Nanobody variants against a Phenylobacterium DUF7673 domain

A glutamate sits at the end of a short, partly helical stretch of the target, a DUF7673 domain-containing protein from an unclassified Phenylobacterium. That stretch and the helix at the start of the chain form the site for a 113-residue nanobody. All structures and binding outcomes here are predicted by computer, not measured.

Target sequence: MDEETKIALARLVALASEDTSGSRVAANFLLAWWNAAELGGFDPTEMWLLDELAVRDLLQVASFIGRNNVYPDALIGREAILGLIARWRGRVTAD

Starting nanobody: QVQLVESGGGLVQPGRSLRLSCAASGYTLSDYYNAWYRQAPGKQRELVASINIFDITDYADSVKGRFTISRDNGKNTVYLQMNSLKPEDTAVYYCNVGDPEYWGQGTQVTVSS

This is the structural model for those sequences.
């Protein structure tokens, strides 16, 4: 992974850990990359909620995904992915 | 084939230091998430320290400020510097990498008077 793509992914992961509508969109993208069948696919129109830098970062990472068969937990760790799931998919105590 | 070889464990007195090494062959460690886990007898394996592809580190609360994970890309090796060791740090320490998932054989750390 080249340095430009690493920086884009780092910003996208940081955004996904925040509490904004853009954070939800970043998380939806990352989780779809990990397991769309279980966690939902990514709706491209959600990019309309991102600022210009976040859109460029997402597209940079998407380009990497299209060229490389690697899942995000192999890059940033399973605990980071589980944290995003807990935040955005399953903070329901009854489940 | 990916191979991970842990070394640097041993028996030490409380308050002393050890440095664990995990040397990898078959792939480049800096392209993947790397972690140290430990398992004490009768306990579940727990994450101790991790370093991701951004060089961002994370630590278990019980080791924060005492342990440091680092990576030497020239040697394709991940380290765990363990300072101010306590008896509760006694465990088998394992190196783990994310893809392909592989665990080393483990290295024993024993902290005892």
């Amino acid at each position: 992974m080249d340095e430009e793509t690493k920086i884009a992914l780092a910003r996208l992961v940081a955004l996904a850990s925040e509490d904004t509508s853009g954070s939800r969109v970043a998380a939806n993208f990352l989780l779809a990359w990990w397991n769309a069948a279980e966690l939902g696919g990514f709706d491209p129109t959600e990019m309309w909620l991102l600022d210009e830098l976040a859109v460029r970062d997402l597209l940079q990472v998407a380009s990497f995904i299209g060229r490389n068969n690697v899942y995000p937990d192999a890059l940033i760790g399973r605990e980071a992915i589980l944290g995003l799931i807990a935040r955005w998919r399953g903070r329901v105590t009854a489940d | 084939q990916v191979q991970l070889v842990e070394s640097g464990g041993g028996l030490v007195q409380p308050g002393r230091s050890l440095r664990l090494s995990c040397a990898a062959s078959g792939y480049t460690l800096s392209d993947y998430y790397n972690a140290w886990y430990r398992q004490a007898p009768g306990k579940q394996r727990e994450l101790v320290a991790s370093i991701n592809i951004f060089d961002i580190t994370d630590y278990a609360d019980s080791v924060k400020g005492r342990f440091t994970i680092s990576r030497d890309n020239g040697k394709n090796t991940v380290y765990l510097q363990m300072n101010s060791l306590k008896p509760e740090d006694t465990a088998v320490y394992y190196c783990n990498v994310g893809d392909p998932e592989y665990w080393g054989q483990g290295t024993q750390v024993t902290v005892s008077s």

Numbering is sequential along each chain, without an antibody scheme. Mutations are always in the binder, and each variant is built from the best design so far.

The first variant is F54S, in CDR2, where the phenylalanine rests against target L9, A10 and I76. The predicted binding call is a large loss. The variant has no reliable placement on the target, probably because a small polar serine cannot cover this nonpolar patch.

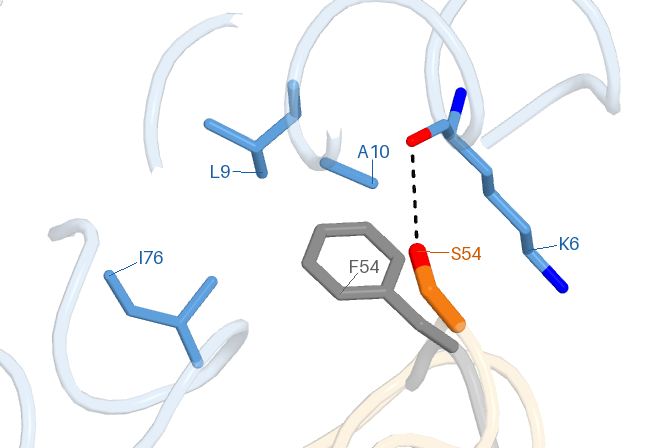
F54S near target K6, L9, A10 and I76, with the old side chain gray, the new one orange and target residues blue. Throughout, dashed lines are the polar contacts of just the one model drawn; only those that persist from model to model count as bonds in the text.

F54V puts valine at the same patch. Computed against the best design so far, it is strongly negative for binding. Again the placement is uncertain. Valine is nonpolar but short, so the patch seems to need the size of the ring too.

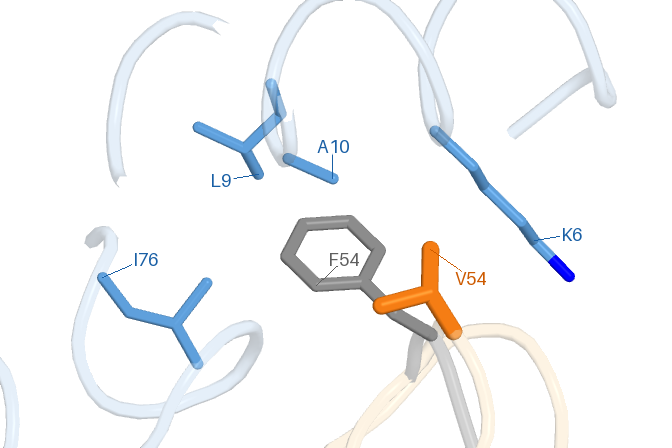
F54V near target K6, L9, A10 and I76.

D58H changes a CDR2 aspartate with no steady target contact. Versus the best design so far, it is predicted to bind better. H58 lies against target E79. Binder S50 gains a hydrogen bond to E79, and binder N52 gains one to the target's I76 backbone. Binder Y33 shifts its packing from target I76 to E79, and binder I53 leaves target M1. Removing a negative charge near the glutamate probably helps. D58H is carried forward.

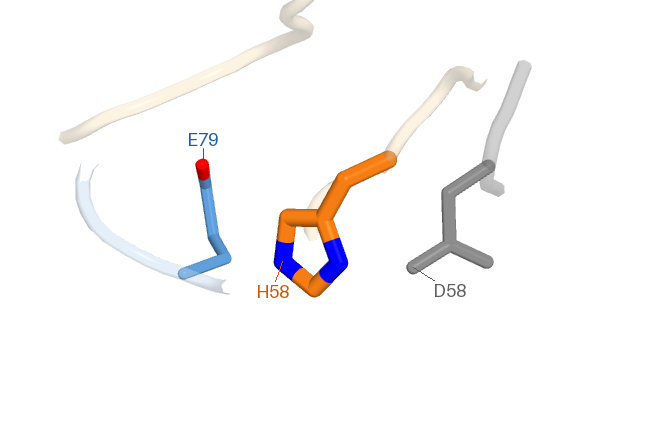
D58H near target E79.

I53M alters a CDR2 residue that touches target L75 and shares a backbone hydrogen bond with it. According to the prediction, the binder holds the target about as well as before. Methionine keeps both interactions and also reaches target M1, K6 and L9, perhaps offset by the cost of ordering a flexible chain. I53 stays.

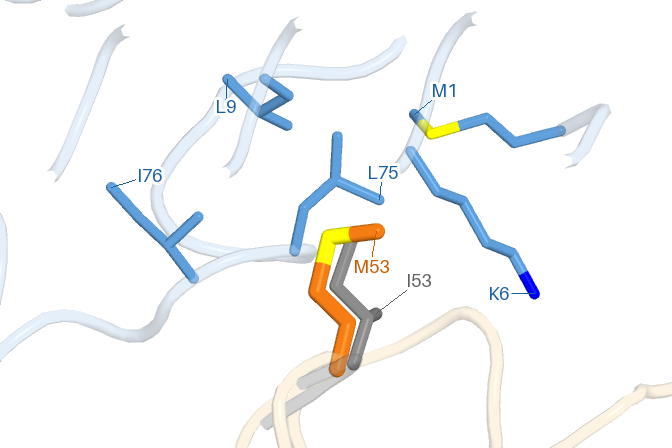
I53M near target M1, K6, L9, L75 and I76.

Y33P replaces a CDR1 tyrosine that contacts target A74, G77 and E79, hydrogen bonding to E79 and, backbone to backbone, to A74. In terms of predicted binding, it is a large step backward. No dependable complex emerges. Proline lacks both the phenol group and a backbone NH, which likely undermines those bonds.

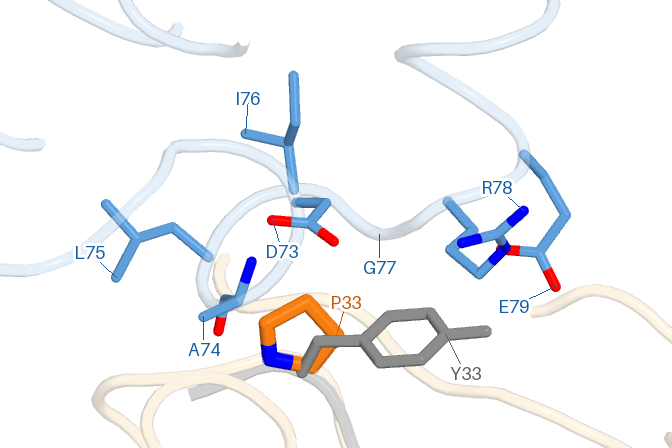
Y33P laid onto the earlier design's pose, near target residues D73 to E79.

Y33R puts arginine in place of that tyrosine. The computed binding call is a loss. R33 keeps the backbone bond and the contact with target G77, and forms a salt bridge with target E79, but loses the snug fit against A74 and E79. The charge pair apparently cannot replace the flat ring.

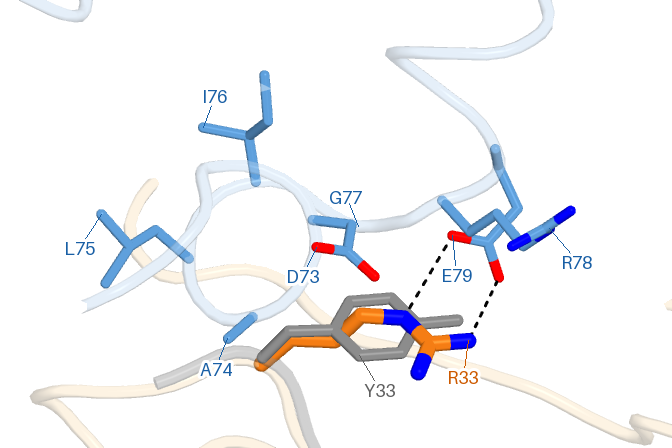
Y33R near target residues D73 to E79.

S50H changes the CDR2 serine that hydrogen bonds to target E79. Computed against the best design so far, the outcome is strongly negative for binding. The variant finds no convincing position, possibly because histidine is too bulky here.

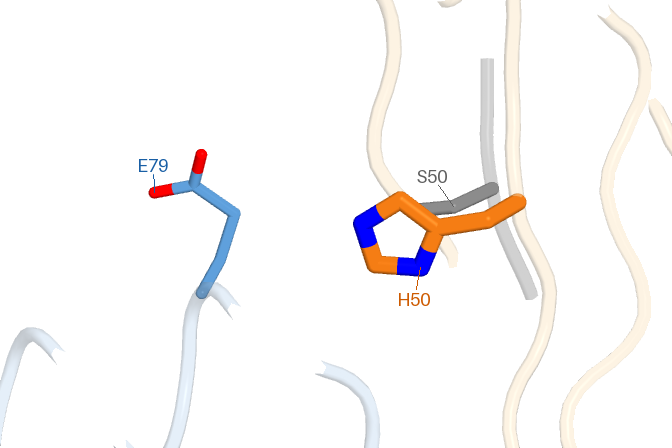
S50H near target E79.

S50T keeps the hydroxyl that bonds to target E79 and adds a methyl group. It is predicted to bind worse than the best design so far. T50 only grazes E79, and the hydrogen bond is gone. Even a small branch may turn the hydroxyl away.

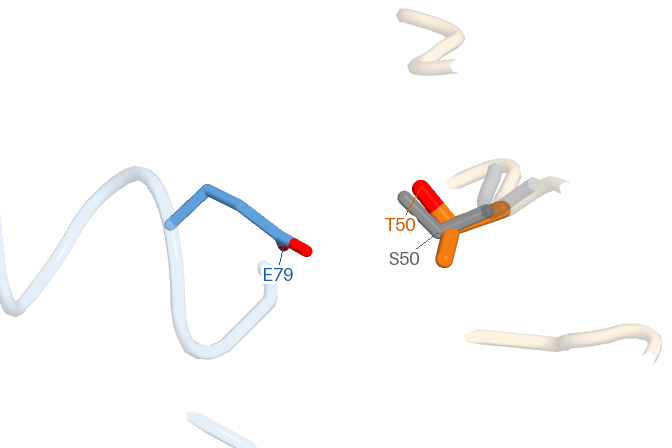
S50T near target E79.

Y32D, N52D and I53L come together. Y32, in CDR1, brushes target V70, A74 and L75; N52 contacts target I76 and bonds to its backbone; I53 holds target L75. According to the prediction, the variant is far worse at holding the target. Its placement is unreliable. Aspartate lacks asparagine's side-chain hydrogen bond donor, and the new negative charges may not suit a site with acidic residues, but no single mutation can be blamed.

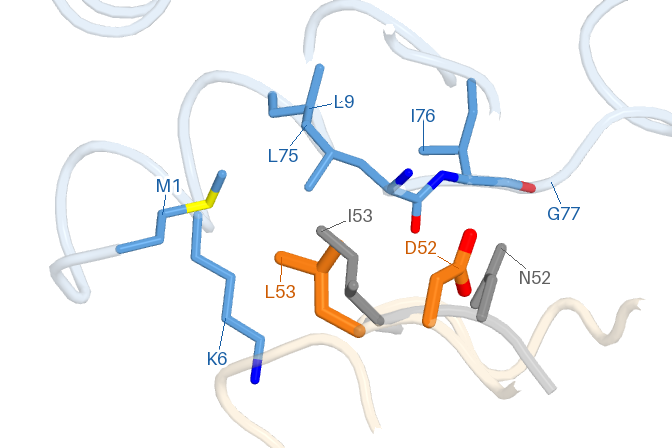
I53L and N52D near target M1, K6, L9, L75, I76 and G77.

L29V shortens a CDR1 residue with no steady target contact. In terms of predicted binding, it is an improvement. V29 makes no steady contact either, so the contacts do not explain the gain. L29V is carried forward.

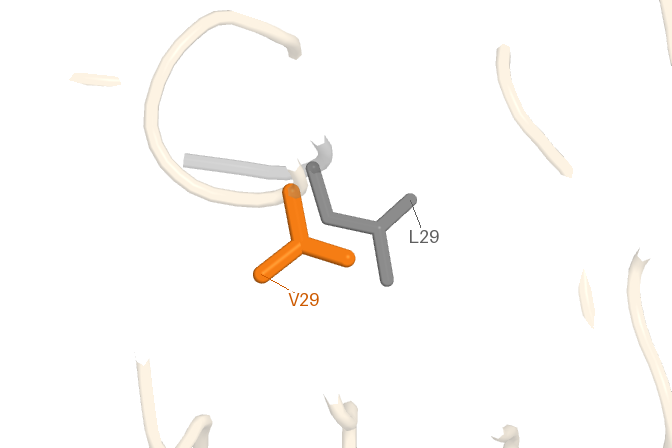
L29V, with no target residue close enough to be drawn.

E101M replaces a CDR3 glutamate that has no lasting contact with the target. The predicted binding call is essentially no change. M101 also stays clear of the target, and the mutation is not kept.

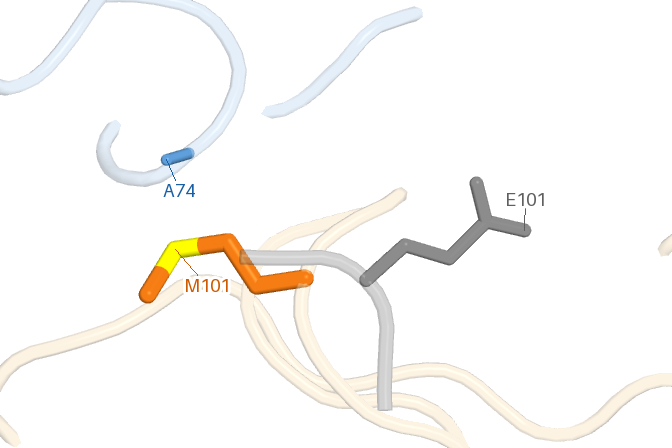
E101M near target A74.

The next variant combines Y32M, P100Y and E101M. Y32 lightly touches target V70 and A74, while P100 and E101 in CDR3 have no steady contacts. Computed against the best design so far, the outcome is positive for binding. The new contacts are faint: M32 with target A74 and L75, Y100 with R78, and M101 with A74. Binder Y33 now also meets target L75, and binder D99 lies against target D73 despite their like charges. The loops may settle more closely, though credit cannot be divided, and E101M alone made no clear difference. All three are carried forward.

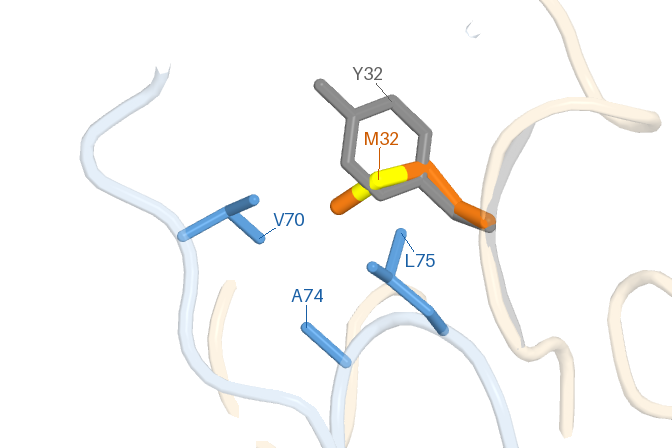
Y32M near target V70, A74 and L75.

S50H is tried on this updated design, where S50 still bonds to target E79. Versus the best design so far, it is predicted to bind far worse. H50 touches E79 without a hydrogen bond. Binder Y33 loses its hold on E79 and moves against target I76, and binder N52 loses its bond to the I76 backbone. The bulkier side chain seems to disturb the surrounding network.

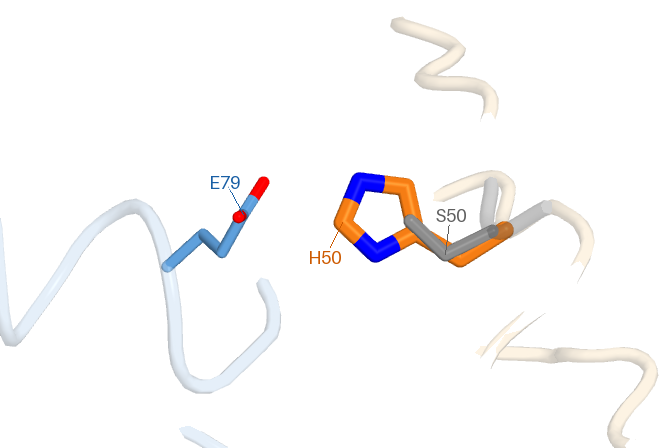
S50H near target E79.

Y33S, S50R and H58Y change three residues that contact target E79, with Y33 also covering target A74, L75 and G77. According to the prediction, the binder becomes worse at holding the target. S33 retains only the backbone bond to A74. R50 touches G77 and forms a salt bridge with E79, but approaches the positive target R78. Y58 lies against E79, and binder Y100 gains contacts with target Y71 and D73. These additions may not cover the loss of the Y33 ring, though the effects are not separated.

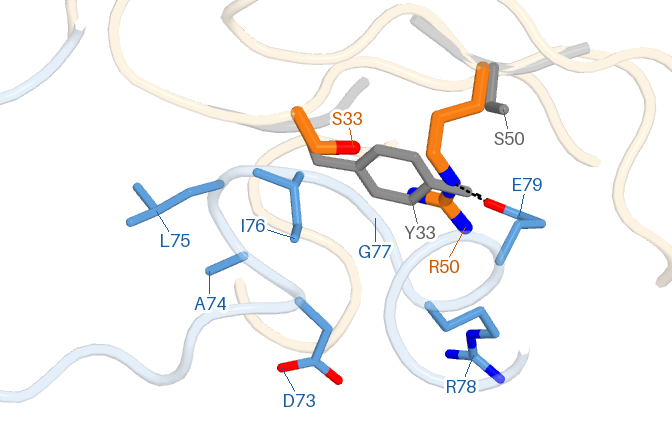
Y33S and S50R near target residues D73 to E79.

M32F, H58D and Y100G follow. M32 skims target A74 and L75, H58 lies against target E79, and Y100 just reaches target R78. In terms of predicted binding, this is a step backward. F32 sits against target V70 and A74, G100 has no steady contact, and D58 puts a negative charge near E79. Binder Y33 loses its grip on E79. Repulsion is a plausible contributor, consistent with the earlier D58H result.

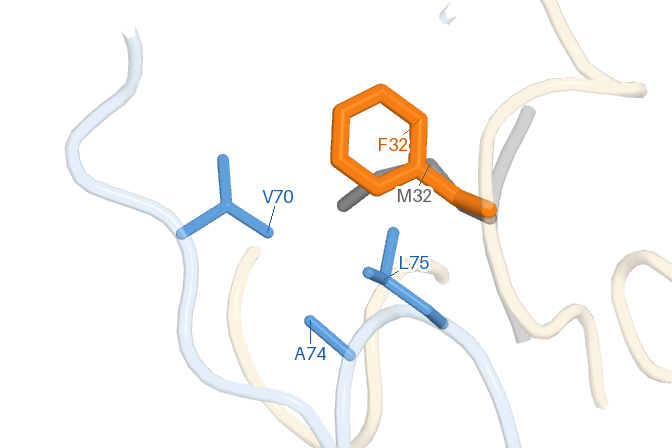
M32F near target V70, A74 and L75.

Y33K, S50F and D99E replace the two hydrogen bond partners of target E79 and a CDR3 aspartate that touches target D73 and forms a salt bridge with target R78. The computed binding call is a large loss. No trustworthy complex forms. Losing both hydroxyls could account for this, leaving the effect of D99E unknown.

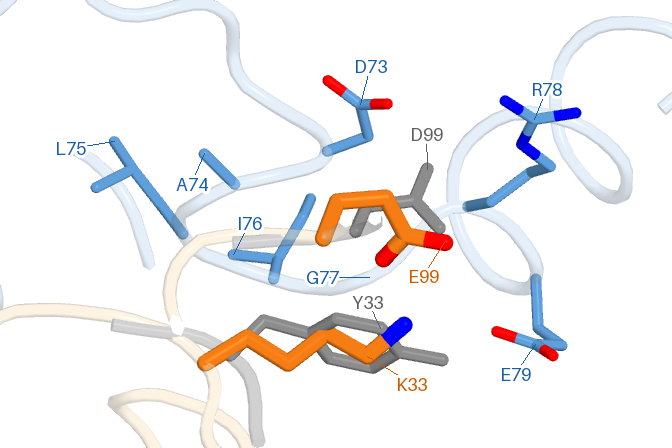
Y33K and D99E near target residues D73 to E79.

S50Q, I53P and G98S are made together. S50 bonds to target E79, I53 contacts target K6 and L75, and G98 in CDR3 grazes target A74. Computed against the best design so far, the outcome is strongly negative for binding. The position on the target is uncertain. Proline may break the backbone bond to L75 and glutamine may crowd E79, but neither is isolated.

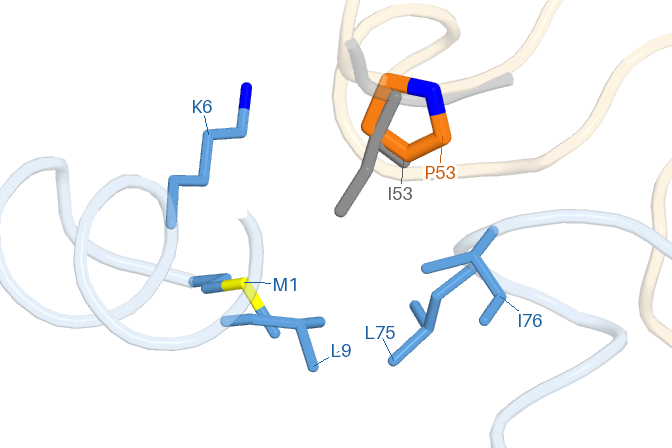
I53P laid onto the earlier design's pose, near target M1, K6, L9, L75 and I76.

N52S, G98P and M101S alter the asparagine bonded to the target's I76 backbone and two residues that brush target A74. The variant is predicted to bind far worse than the best design so far. It has no dependable placement. Serine may fall short of I76, or proline may distort CDR3.

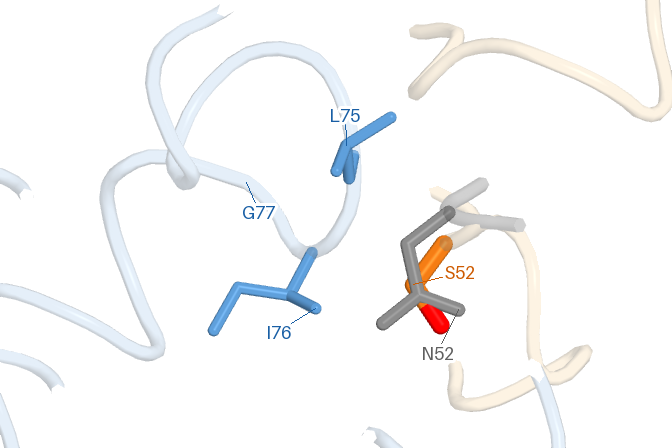
N52S near target L75, I76 and G77.

G98L changes only the glycine beside target A74. According to the prediction, it makes the binder far worse at holding the target. L98 still only grazes A74, while binder D99 loses its close fit against target D73 and R78. Glycine probably permits a loop shape that positions D99.

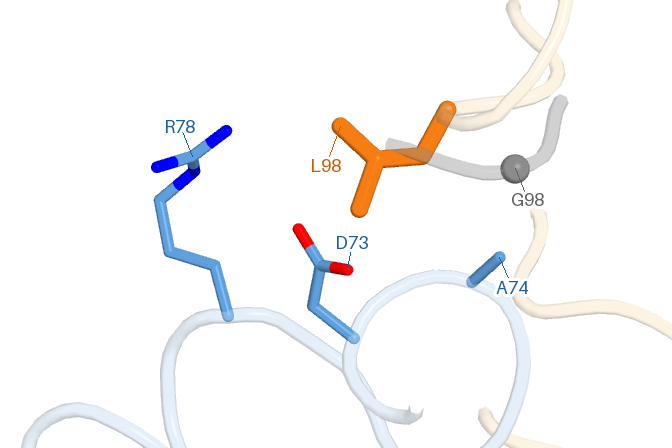
G98L near target D73, A74 and R78.

The best design overall carries L29V, Y32M, D58H, P100Y and E101M. It is predicted to bind far better than the start, with a confidently modelled interface.

Final nanobody: QVQLVESGGGLVQPGRSLRLSCAASGYTVSDMYNAWYRQAPGKQRELVASINIFDITHYADSVKGRFTISRDNGKNTVYLQMNSLKPEDTAVYYCNVGDYMYWGQGTQVTVSS

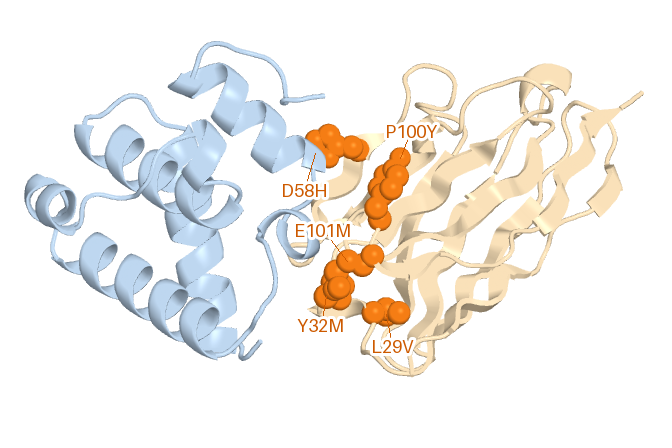
The final complex, with the target pale blue, the binder pale orange and side chains that differ from the start as orange spheres.

The predictions favor a binder that surrounds target E79 with a tyrosine at 33, a serine at 50 and a histidine rather than an aspartate at 58. They favor a large nonpolar ring at 54 over target L9, A10 and I76, and isoleucine or methionine at 53 against target L75. Backbone hydrogen bonds from binder 33 and 53 to target A74 and L75 align the chains, joined by a bond from binder N52 to the I76 backbone. In CDR3, the favored design keeps glycine at 98 and an aspartate at 99 paired with target R78. The changes to avoid, on these predictions, are shrinking F54, enlarging S50 or G98, putting proline at the backbone bonds, placing negative charge beside E79, and trading the Y33 ring for a salt bridge.